The binder covers a patch of β-sheet on a DUF2442 domain-containing protein from Campylobacterales, along with nearby loops and part of a helix. It is a nanobody (VHH), and it reaches this surface mainly with its CDR3 loop. All structures and binding effects described here are computed, not measured.

Target sequence: MNTLKSRELIQSVGFGNDKMYIEFNNNRVLTVPYSYTKKLANASLNDLKDYRLIANGMGIHFEKIDEDISIDGIIRDFGNETKRINISVSTSFLDLADQYAKEHNMSHSALLQKATMEYINLGRAKALK

Starting nanobody: QVQLQESGGGLVQAGGSLRLSCAASGRTSSLQAMGWFRQAPGKEREFVATINSDDGSTYYTDSVKGRFTISRDNAKNTVYLQMNSLKPDDTAVYYCAAANIYFRPARNEGLFNYWGQGTQVTVSS

The two are predicted to dock like this:
Amino acid sequence: MNTLKSRELIQSVGFGNDKMYIEFNNNRVLTVPYSYTKKLANASLNDLKDYRLIANGMGIHFEKIDEDISIDGIIRDFGNETKRINISVSTSFLDLADQYAKEHNMSHSALLQKATMEYINLGRAKALK
Amino acid sequence: QVQLQESGGGLVQAGGSLRLSCAASGRTSSLQAMGWFRQAPGKEREFVATINSDDGSTYYTDSVKGRFTISRDNAKNTVYLQMNSLKPDDTAVYYCAAANIYFRPARNEGLFNYWGQGTQVTVSS
Repeated sequence: MNTLKSRELIQSVGFGNDKMYIEFNNNRVLTVPYSYTKKLANASLNDLKDYRLIANGMGIHFEKIDEDISIDGIIRDFGNETKRINISVSTSFLDLADQYAKEHNMSHSALLQKATMEYINLGRAKALK
Repeated sequence: QVQLQESGGGLVQAGGSLRLSCAASGRTSSLQAMGWFRQAPGKEREFVATINSDDGSTYYTDSVKGRFTISRDNAKNTVYLQMNSLKPDDTAVYYCAAANIYFRPARNEGLFNYWGQGTQVTVSS
């Protein structure tokens, strides 16, 4: 990745398949599951369609659910940057994860990230009142 | 699964008109947008015109505004592209595309997940 003089900014948001599709001004798209926050998880499509970009594309405001989502949070949680980690898991867990990943055409890393983020987002949604 | 079938392409003189059709079949109730993209020889595929299924909103690339009109027949799950005042620069393979994602404006080809085989439009001078 070369050094960029300008940063990515959100230019529009799409909705479908229980996800938001965050389109940046360079036409790159990141997906964000509705489980990312409690308010998103409980919103209807019509509520989500009534959004506004704030701070020149640095965030999204959903008027009908009174929710703000920051570009920094989206890029941190769903962007392409990766770091290697080492973990220990049971053999039976690994066999199940391998089978599921193969059946759904995904890598182990993708499965673990997706499952962990969904679990974290469910916890965030339950904690908000 | 959705299948898309284009028709109506061909050879036409500059200043003439053509009407492209795209019929969708399969699980069409999930579609949020349909439209047309085109690819000229040696160029990248570009957005031409799309229509959102929820409210019928339309979007056009600047070079076709006022000359092309997209419309939809919901009963037949078919979209049309009426192309008037055709120019040699309109020569391209025209692809029908559809999306199951609501997106406004519906211009980013990366969000269209169903594609037709393409139909050739050639505008002679």

Numbering runs sequentially along each chain rather than following an antibody scheme. Below, residues numbered up to 51 are the target's, and those from 52 onward are the binder's.

At the start, the binder's Asp54, in CDR2, forms a salt bridge with the target's Lys49. In CDR3, Asn100 hydrogen-bonds to Asn17, while Ile101 rests against Gly14, Phe15 and Tyr21. Tyr102 pairs its backbone with that of Phe15 and leans on Lys49. Asn108 hydrogen-bonds to Glu23 and the Asn27 backbone, and Leu111 covers Tyr21 and Val29. Each round mutates the best design so far and is compared with it.

The first round makes D54S, N100R and I101V, and predicted binding moves sharply downward. The variant cannot be placed reliably on the target, so only the old contacts offer clues. Serine lacks the charge that pairs with Lys49, arginine is much longer than the asparagine that meets Asn17, and valine offers the sheet less surface. Any of these could contribute.

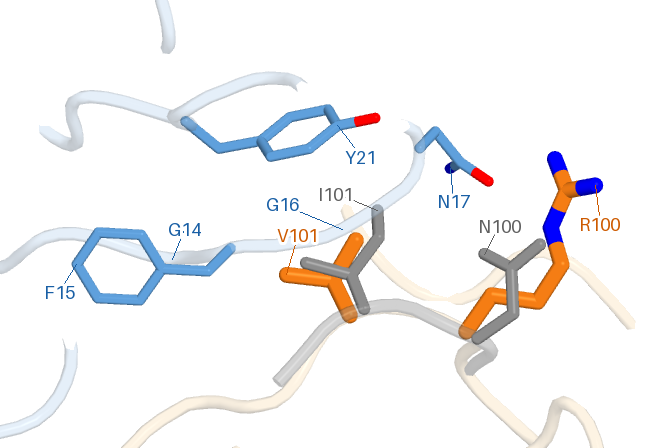
I101V and N100R, overlaid on the earlier pose near target Gly14 to Asn17 and Tyr21, with old side chains gray, new ones orange and target residues blue. Here and below, any dashes link polar atoms that lie close in one sampled model; a bond that most other predictions lack is treated as absent in the text.

Next come I101V, Y102R and R104V, which probably make a far worse binder. Again the model finds no trustworthy placement. Arg104 only brushes the target's Ser12 and Tyr51 in the starting design, whereas Ile101 and Tyr102 lie at the center of the interface. Replacing the tyrosine ring with arginine may also put like charges together at Lys49.

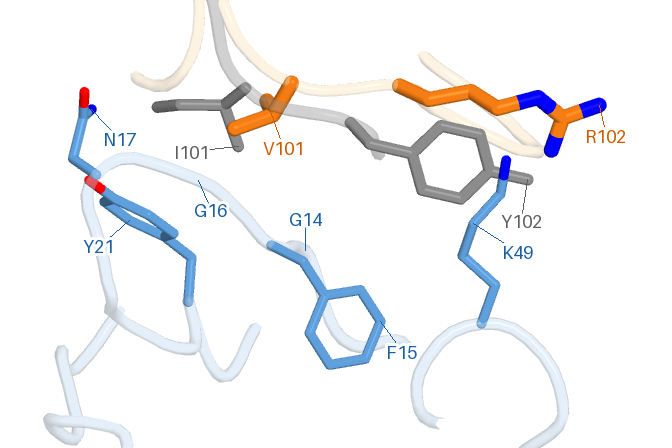
I101V and Y102R, overlaid on the earlier pose near target Phe15, Tyr21 and Lys49.

Once N100Y and R104K are introduced, the nanobody is predicted to bind much more weakly. Tyr100 merely grazes the target's Phe15 and Asn17, without the old hydrogen bond, and Lys104 stays peripheral. The binder shifts: Tyr102 gains contact with Phe15, but Asn108 lets go of the Asn27 backbone and Leu111 leaves Val29. A bulky ring may fit poorly at position 100.

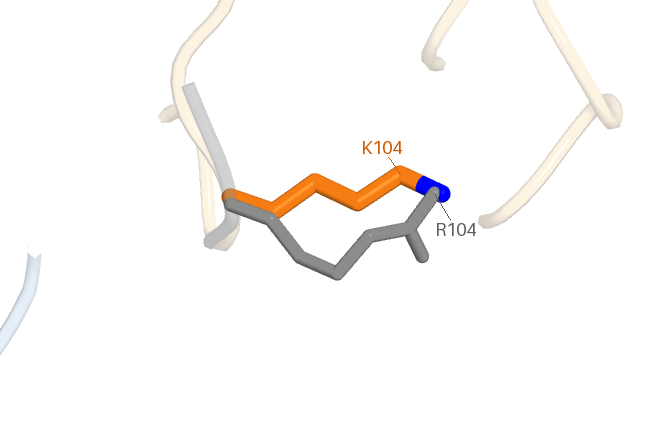
R104K, with the old binder overlaid on the new pose and no target residue close enough to draw.

Consider N100L, Y102W and F103L. Predicted affinity is lowered. Trp102 keeps the backbone pairing and spreads over the target's Phe15, Lys49 and Tyr51, but Leu100 cannot hydrogen-bond to Asn17. Leu103, like the phenylalanine before it, only skims Val13 and Gly14. As the binder shifts, Ile101 slides from Gly14 to Gly16 and Asn108 loses its bond to Asn27. The larger ring's extra contact apparently cannot offset the rest.

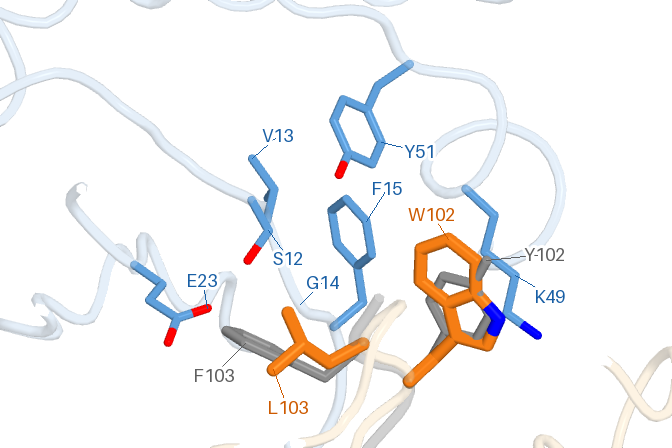
Y102W and F103L, with the old binder overlaid on the new pose, near target Val13 to Phe15, Lys49 and Tyr51.

Following Y102G and R104S, modelled affinity decreases steeply, and no reliable complex emerges. Glycine can still make backbone hydrogen bonds in principle, but it has no ring to lay against the target's Lys49. Its flexibility may also loosen the stretch that pairs with Phe15, although the loss of Arg104 could share the blame.

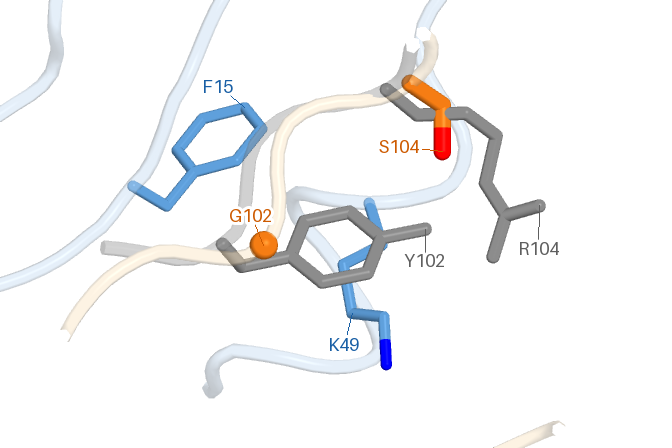
Y102G and R104S, overlaid on the earlier pose near target Phe15 and Lys49.

With I101F and Y102G, the model has binding falling a long way, and the binder's position is again uncertain. An aromatic ring at 101 evidently does not make up for removing the one at 102. Phenylalanine might also crowd the space over the target's Gly14 and Tyr21, but this pair cannot show that.

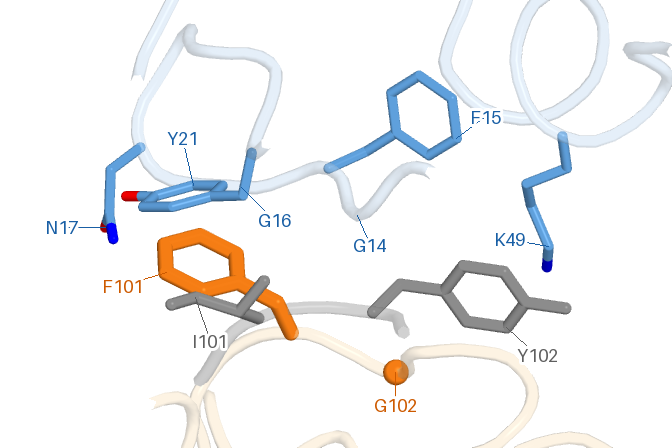
I101F and Y102G, overlaid on the earlier pose near target Gly14, Phe15, Tyr21 and Lys49.

D54S with R104H probably gives a much poorer binder, which the model cannot dock convincingly. This time positions 100 to 103 are untouched. Since Arg104 makes only glancing contact in the starting design, the missing salt bridge from Asp54 to the target's Lys49 is the more natural suspect.

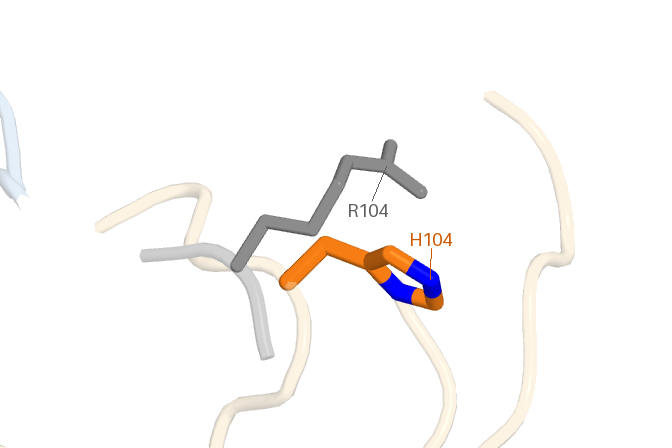
R104H, overlaid on the earlier pose, with no target residue close enough to draw.

Once Y102W and F103M are in place, the nanobody becomes a tighter binder in the prediction. Trp102 retains the backbone pairing and the Lys49 contact, and adds packing against the target's Phe15. Met103 settles onto Val13 and Gly14, which phenylalanine hardly reaches. A flexible, unbranched side chain may follow this strand more closely. Tryptophan also appears in the fourth round, so the differing outcomes point to the choices at 100 and 103. Both mutations are carried forward.

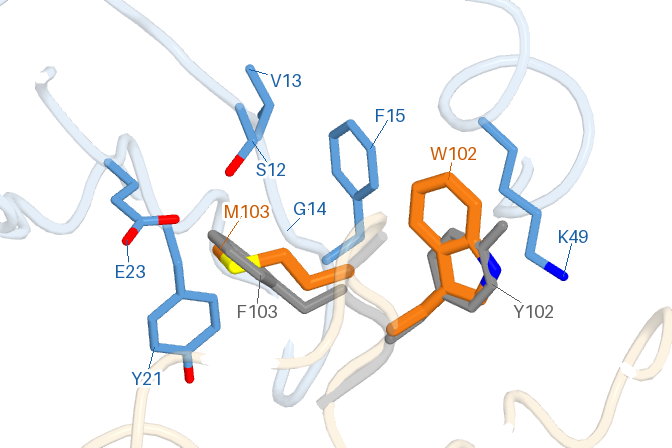
Y102W and F103M near target Val13, Gly14, Phe15 and Lys49.

Now take N52R, A99S and N100T. Expected affinity is raised. In the best design so far, Asn100 has slipped to a light touch, and Thr100 restores the hydrogen bond to the target's Asn17. Arg104 also engages, bonding to the Lys49 backbone and lying against Tyr51. Positions 52 and 99 make no lasting target contact before or after, though they could influence loop shape. Threonine offers the most visible explanation but is not tested alone. All three mutations are kept.

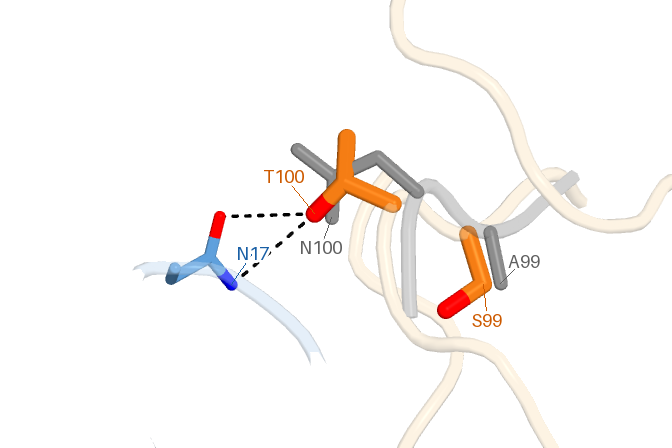
N100T and A99S near target Asn17.

After D54E and R104S, computed affinity decreases. Glu54 preserves the salt bridge with the target's Lys49. Ser104, however, is too short to replace arginine's hydrogen bonds to the Lys49 and Tyr51 backbones, or its packing against Tyr51. Asn108 regains a bond to Asn27, but the loss at 104 seems to outweigh it.

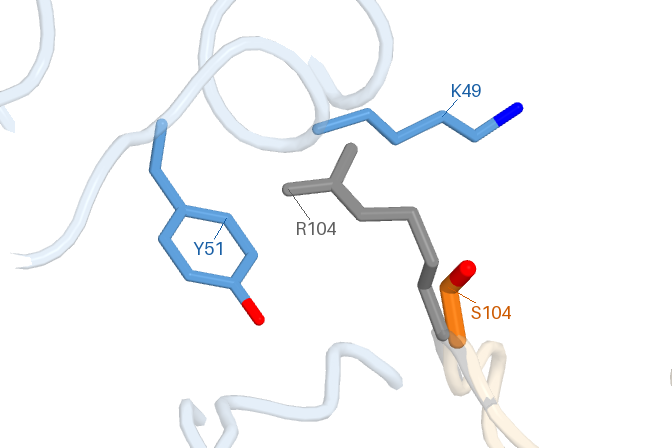
R104S near target Lys49 and Tyr51.

Under I101L and N108Y, modelled binding moves downward. Leu101 trades the target's Gly14 for Gly16, and Tyr108 abandons the hydrogen bond to Glu23 to rest against Gln11. The binder shifts, giving Arg104 new backbone bonds to Ser12, Val13 and Tyr51. In exchange, the Asp54 salt bridge, the Thr100 bond to Asn17 and the Leu111 contact with Tyr21 all disappear. Even modest changes of shape may disturb distant contacts.

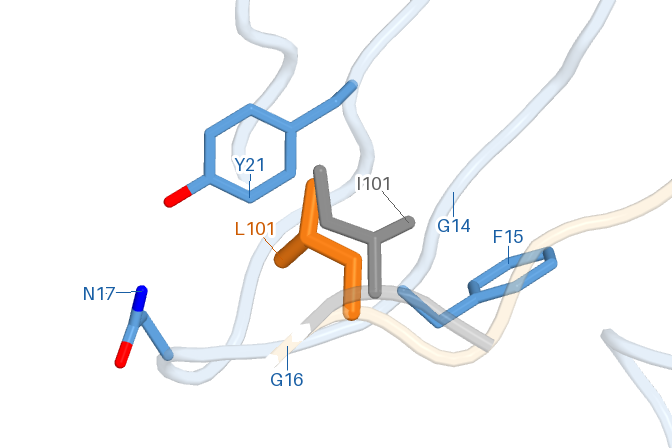
I101L, with the old binder overlaid on the new pose, near target Gly14 to Asn17 and Tyr21.

The pairing of D54S and T100V is probably a far worse binder. Ser54 no longer holds the target's Lys49. Valine is nearly the same shape as threonine but lacks its hydroxyl, and the hydrogen bond to Asn17 vanishes. New bonds from Arg104 to Ser12 and from Asn108 to Asn27 do not compensate, which suggests that one or both lost polar contacts matter more.

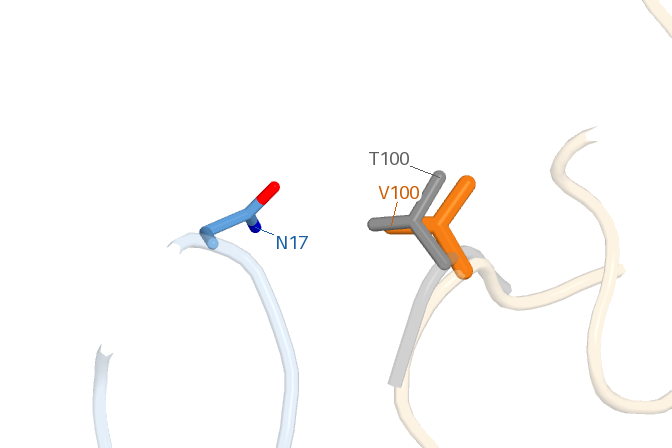
T100V near target Asn17.

Once D54S and R104Y are introduced, predicted binding becomes much weaker. Neither new side chain stays in contact with the target, so Lys49 loses both the salt bridge and the bond to its backbone. The binder shifts, pressing Met103 onto Val13 and Gly14 while Ile101 leaves Phe15. Serine at 54 accompanies a large drop wherever it is tried, though always alongside other mutations.

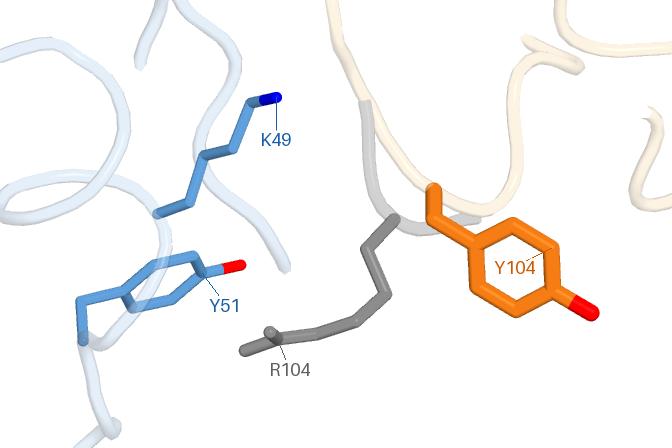
R104Y near target Lys49 and Tyr51.

Consider A106L and G110T. The model's estimate of affinity is raised, although neither position holds a stable target contact before or after. Met103 lies more fully against the target's Ser12, Val13 and Gly14, while Ile101 loses Phe15 and Asn108 no longer presses against Glu23. These contacts do not clearly explain the gain, which may come from a change in how CDR3 is shaped. Both mutations are carried forward.

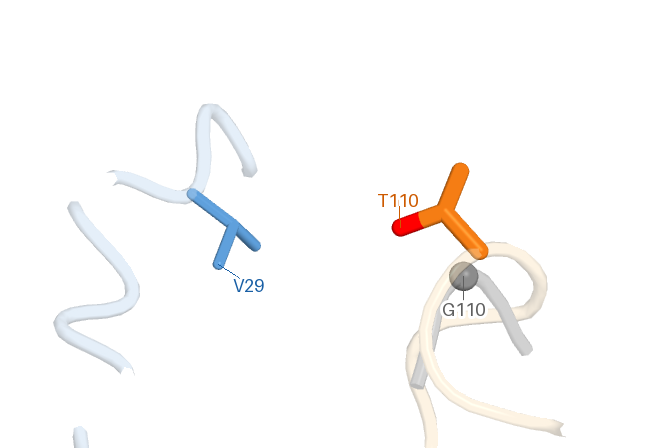
G110T near target Val29.

Following W102H and R104E, predicted affinity decreases. His102 keeps the backbone pairing and the contact with the target's Lys49, but its smaller ring no longer covers Phe15. Glu104 retains only the backbone bond to Ser12. A carboxylate cannot donate hydrogen bonds to backbone carbonyls as arginine can, and the links to Lys49 and Tyr51 are lost. The surviving main-chain bonds seem insufficient to maintain the fit.

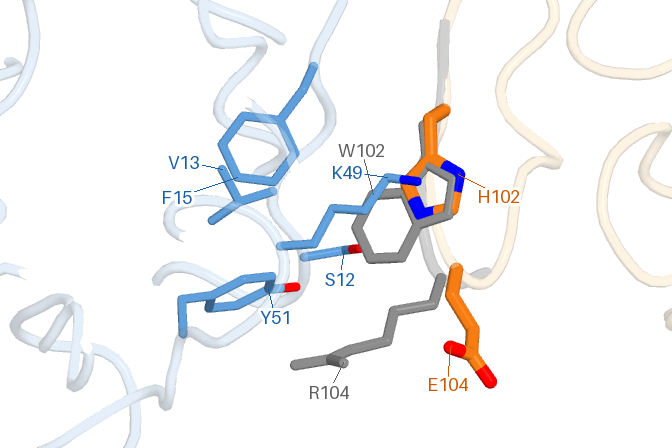
W102H and R104E near target Ser12, Phe15, Lys49 and Tyr51.

With P105L and L111G, the model shows binding moving far downward. Glycine strips away the hydrophobic cover over the target's Tyr21 and Val29, and Leu105 loses proline's light touch on Ser12. Elsewhere, Met103 leaves Tyr21, Arg104 releases Ser12 and Asn108 releases Asn27. Removing both a proline and a well-seated leucine plausibly loosens the whole loop.

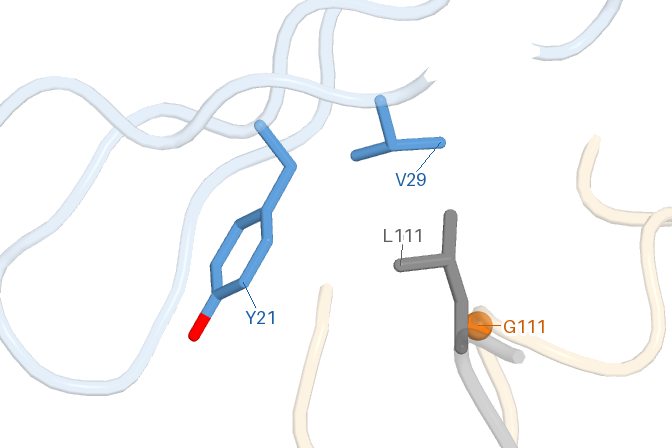
L111G near target Tyr21 and Val29.

E109A with T110A is probably a neutral change. Neither position engages the target consistently, with either side chain. Threonine itself therefore seems dispensable at 110, and any earlier benefit may come from replacing glycine or from Leu106. The best design so far is retained.

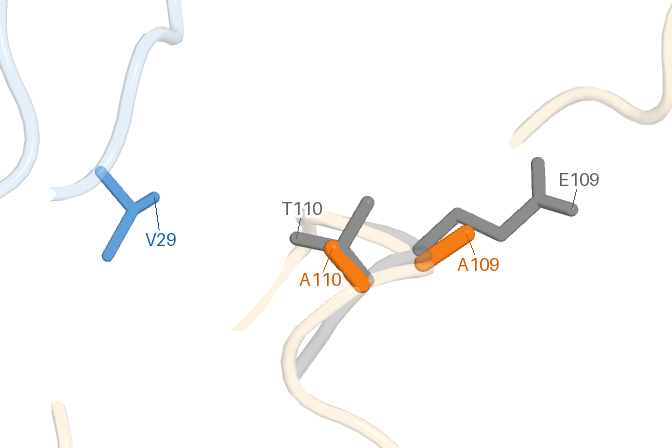
T110A and E109A near target Val29.

The best design overall carries N52R, A99S, N100T, Y102W, F103M, A106L and G110T. It is predicted to bind far better than the starting nanobody, and its interface is modelled with confidence.

Final nanobody: QVQLQESGGGLVQAGGSLRLSCAASGRTSSLQAMGWFRQAPGKEREFVATIRSDDGSTYYTDSVKGRFTISRDNAKNTVYLQMNSLKPDDTAVYYCAASTIWMRPLRNETLFNYWGQGTQVTVSS

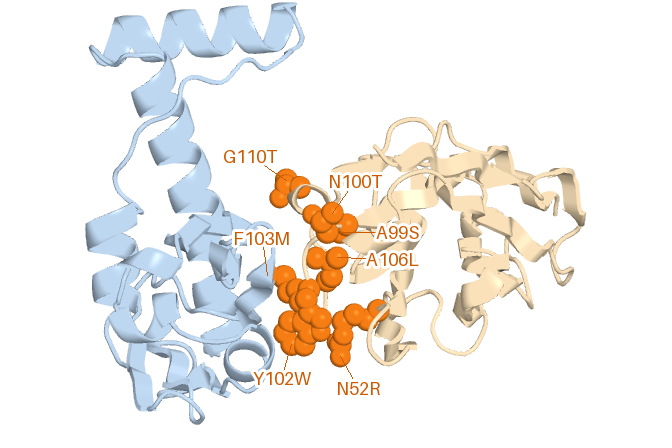
The final complex, with the target pale blue, the binder pale orange and side chains that differ from the start as orange spheres.

Because the mutations come in groups, the preferences at individual positions remain inferences. At the center of the interface, the predictions favor a CDR3 that pairs its backbone with the target's Phe15 and lays hydrophobic side chains across the sheet. That means isoleucine at 101 over Gly14 and Tyr21, tryptophan at 102 against Phe15 and Lys49, flexible methionine at 103 along Ser12 to Gly14, and leucine at 111 over Tyr21 and Val29.

Around this core, they favor an acidic residue at 54 for the target's Lys49, a compact polar one such as threonine at 100 for Asn17, arginine at 104 for the Lys49 and Tyr51 backbones, and asparagine at 108 for Glu23 and Asn27. Positions 109 and 110 appear tolerant of alanine. The predictions argue against removing the charge at 54, placing bulky or nonpolar residues at 100, shrinking 102 or 111, and replacing Ile101 or Arg104.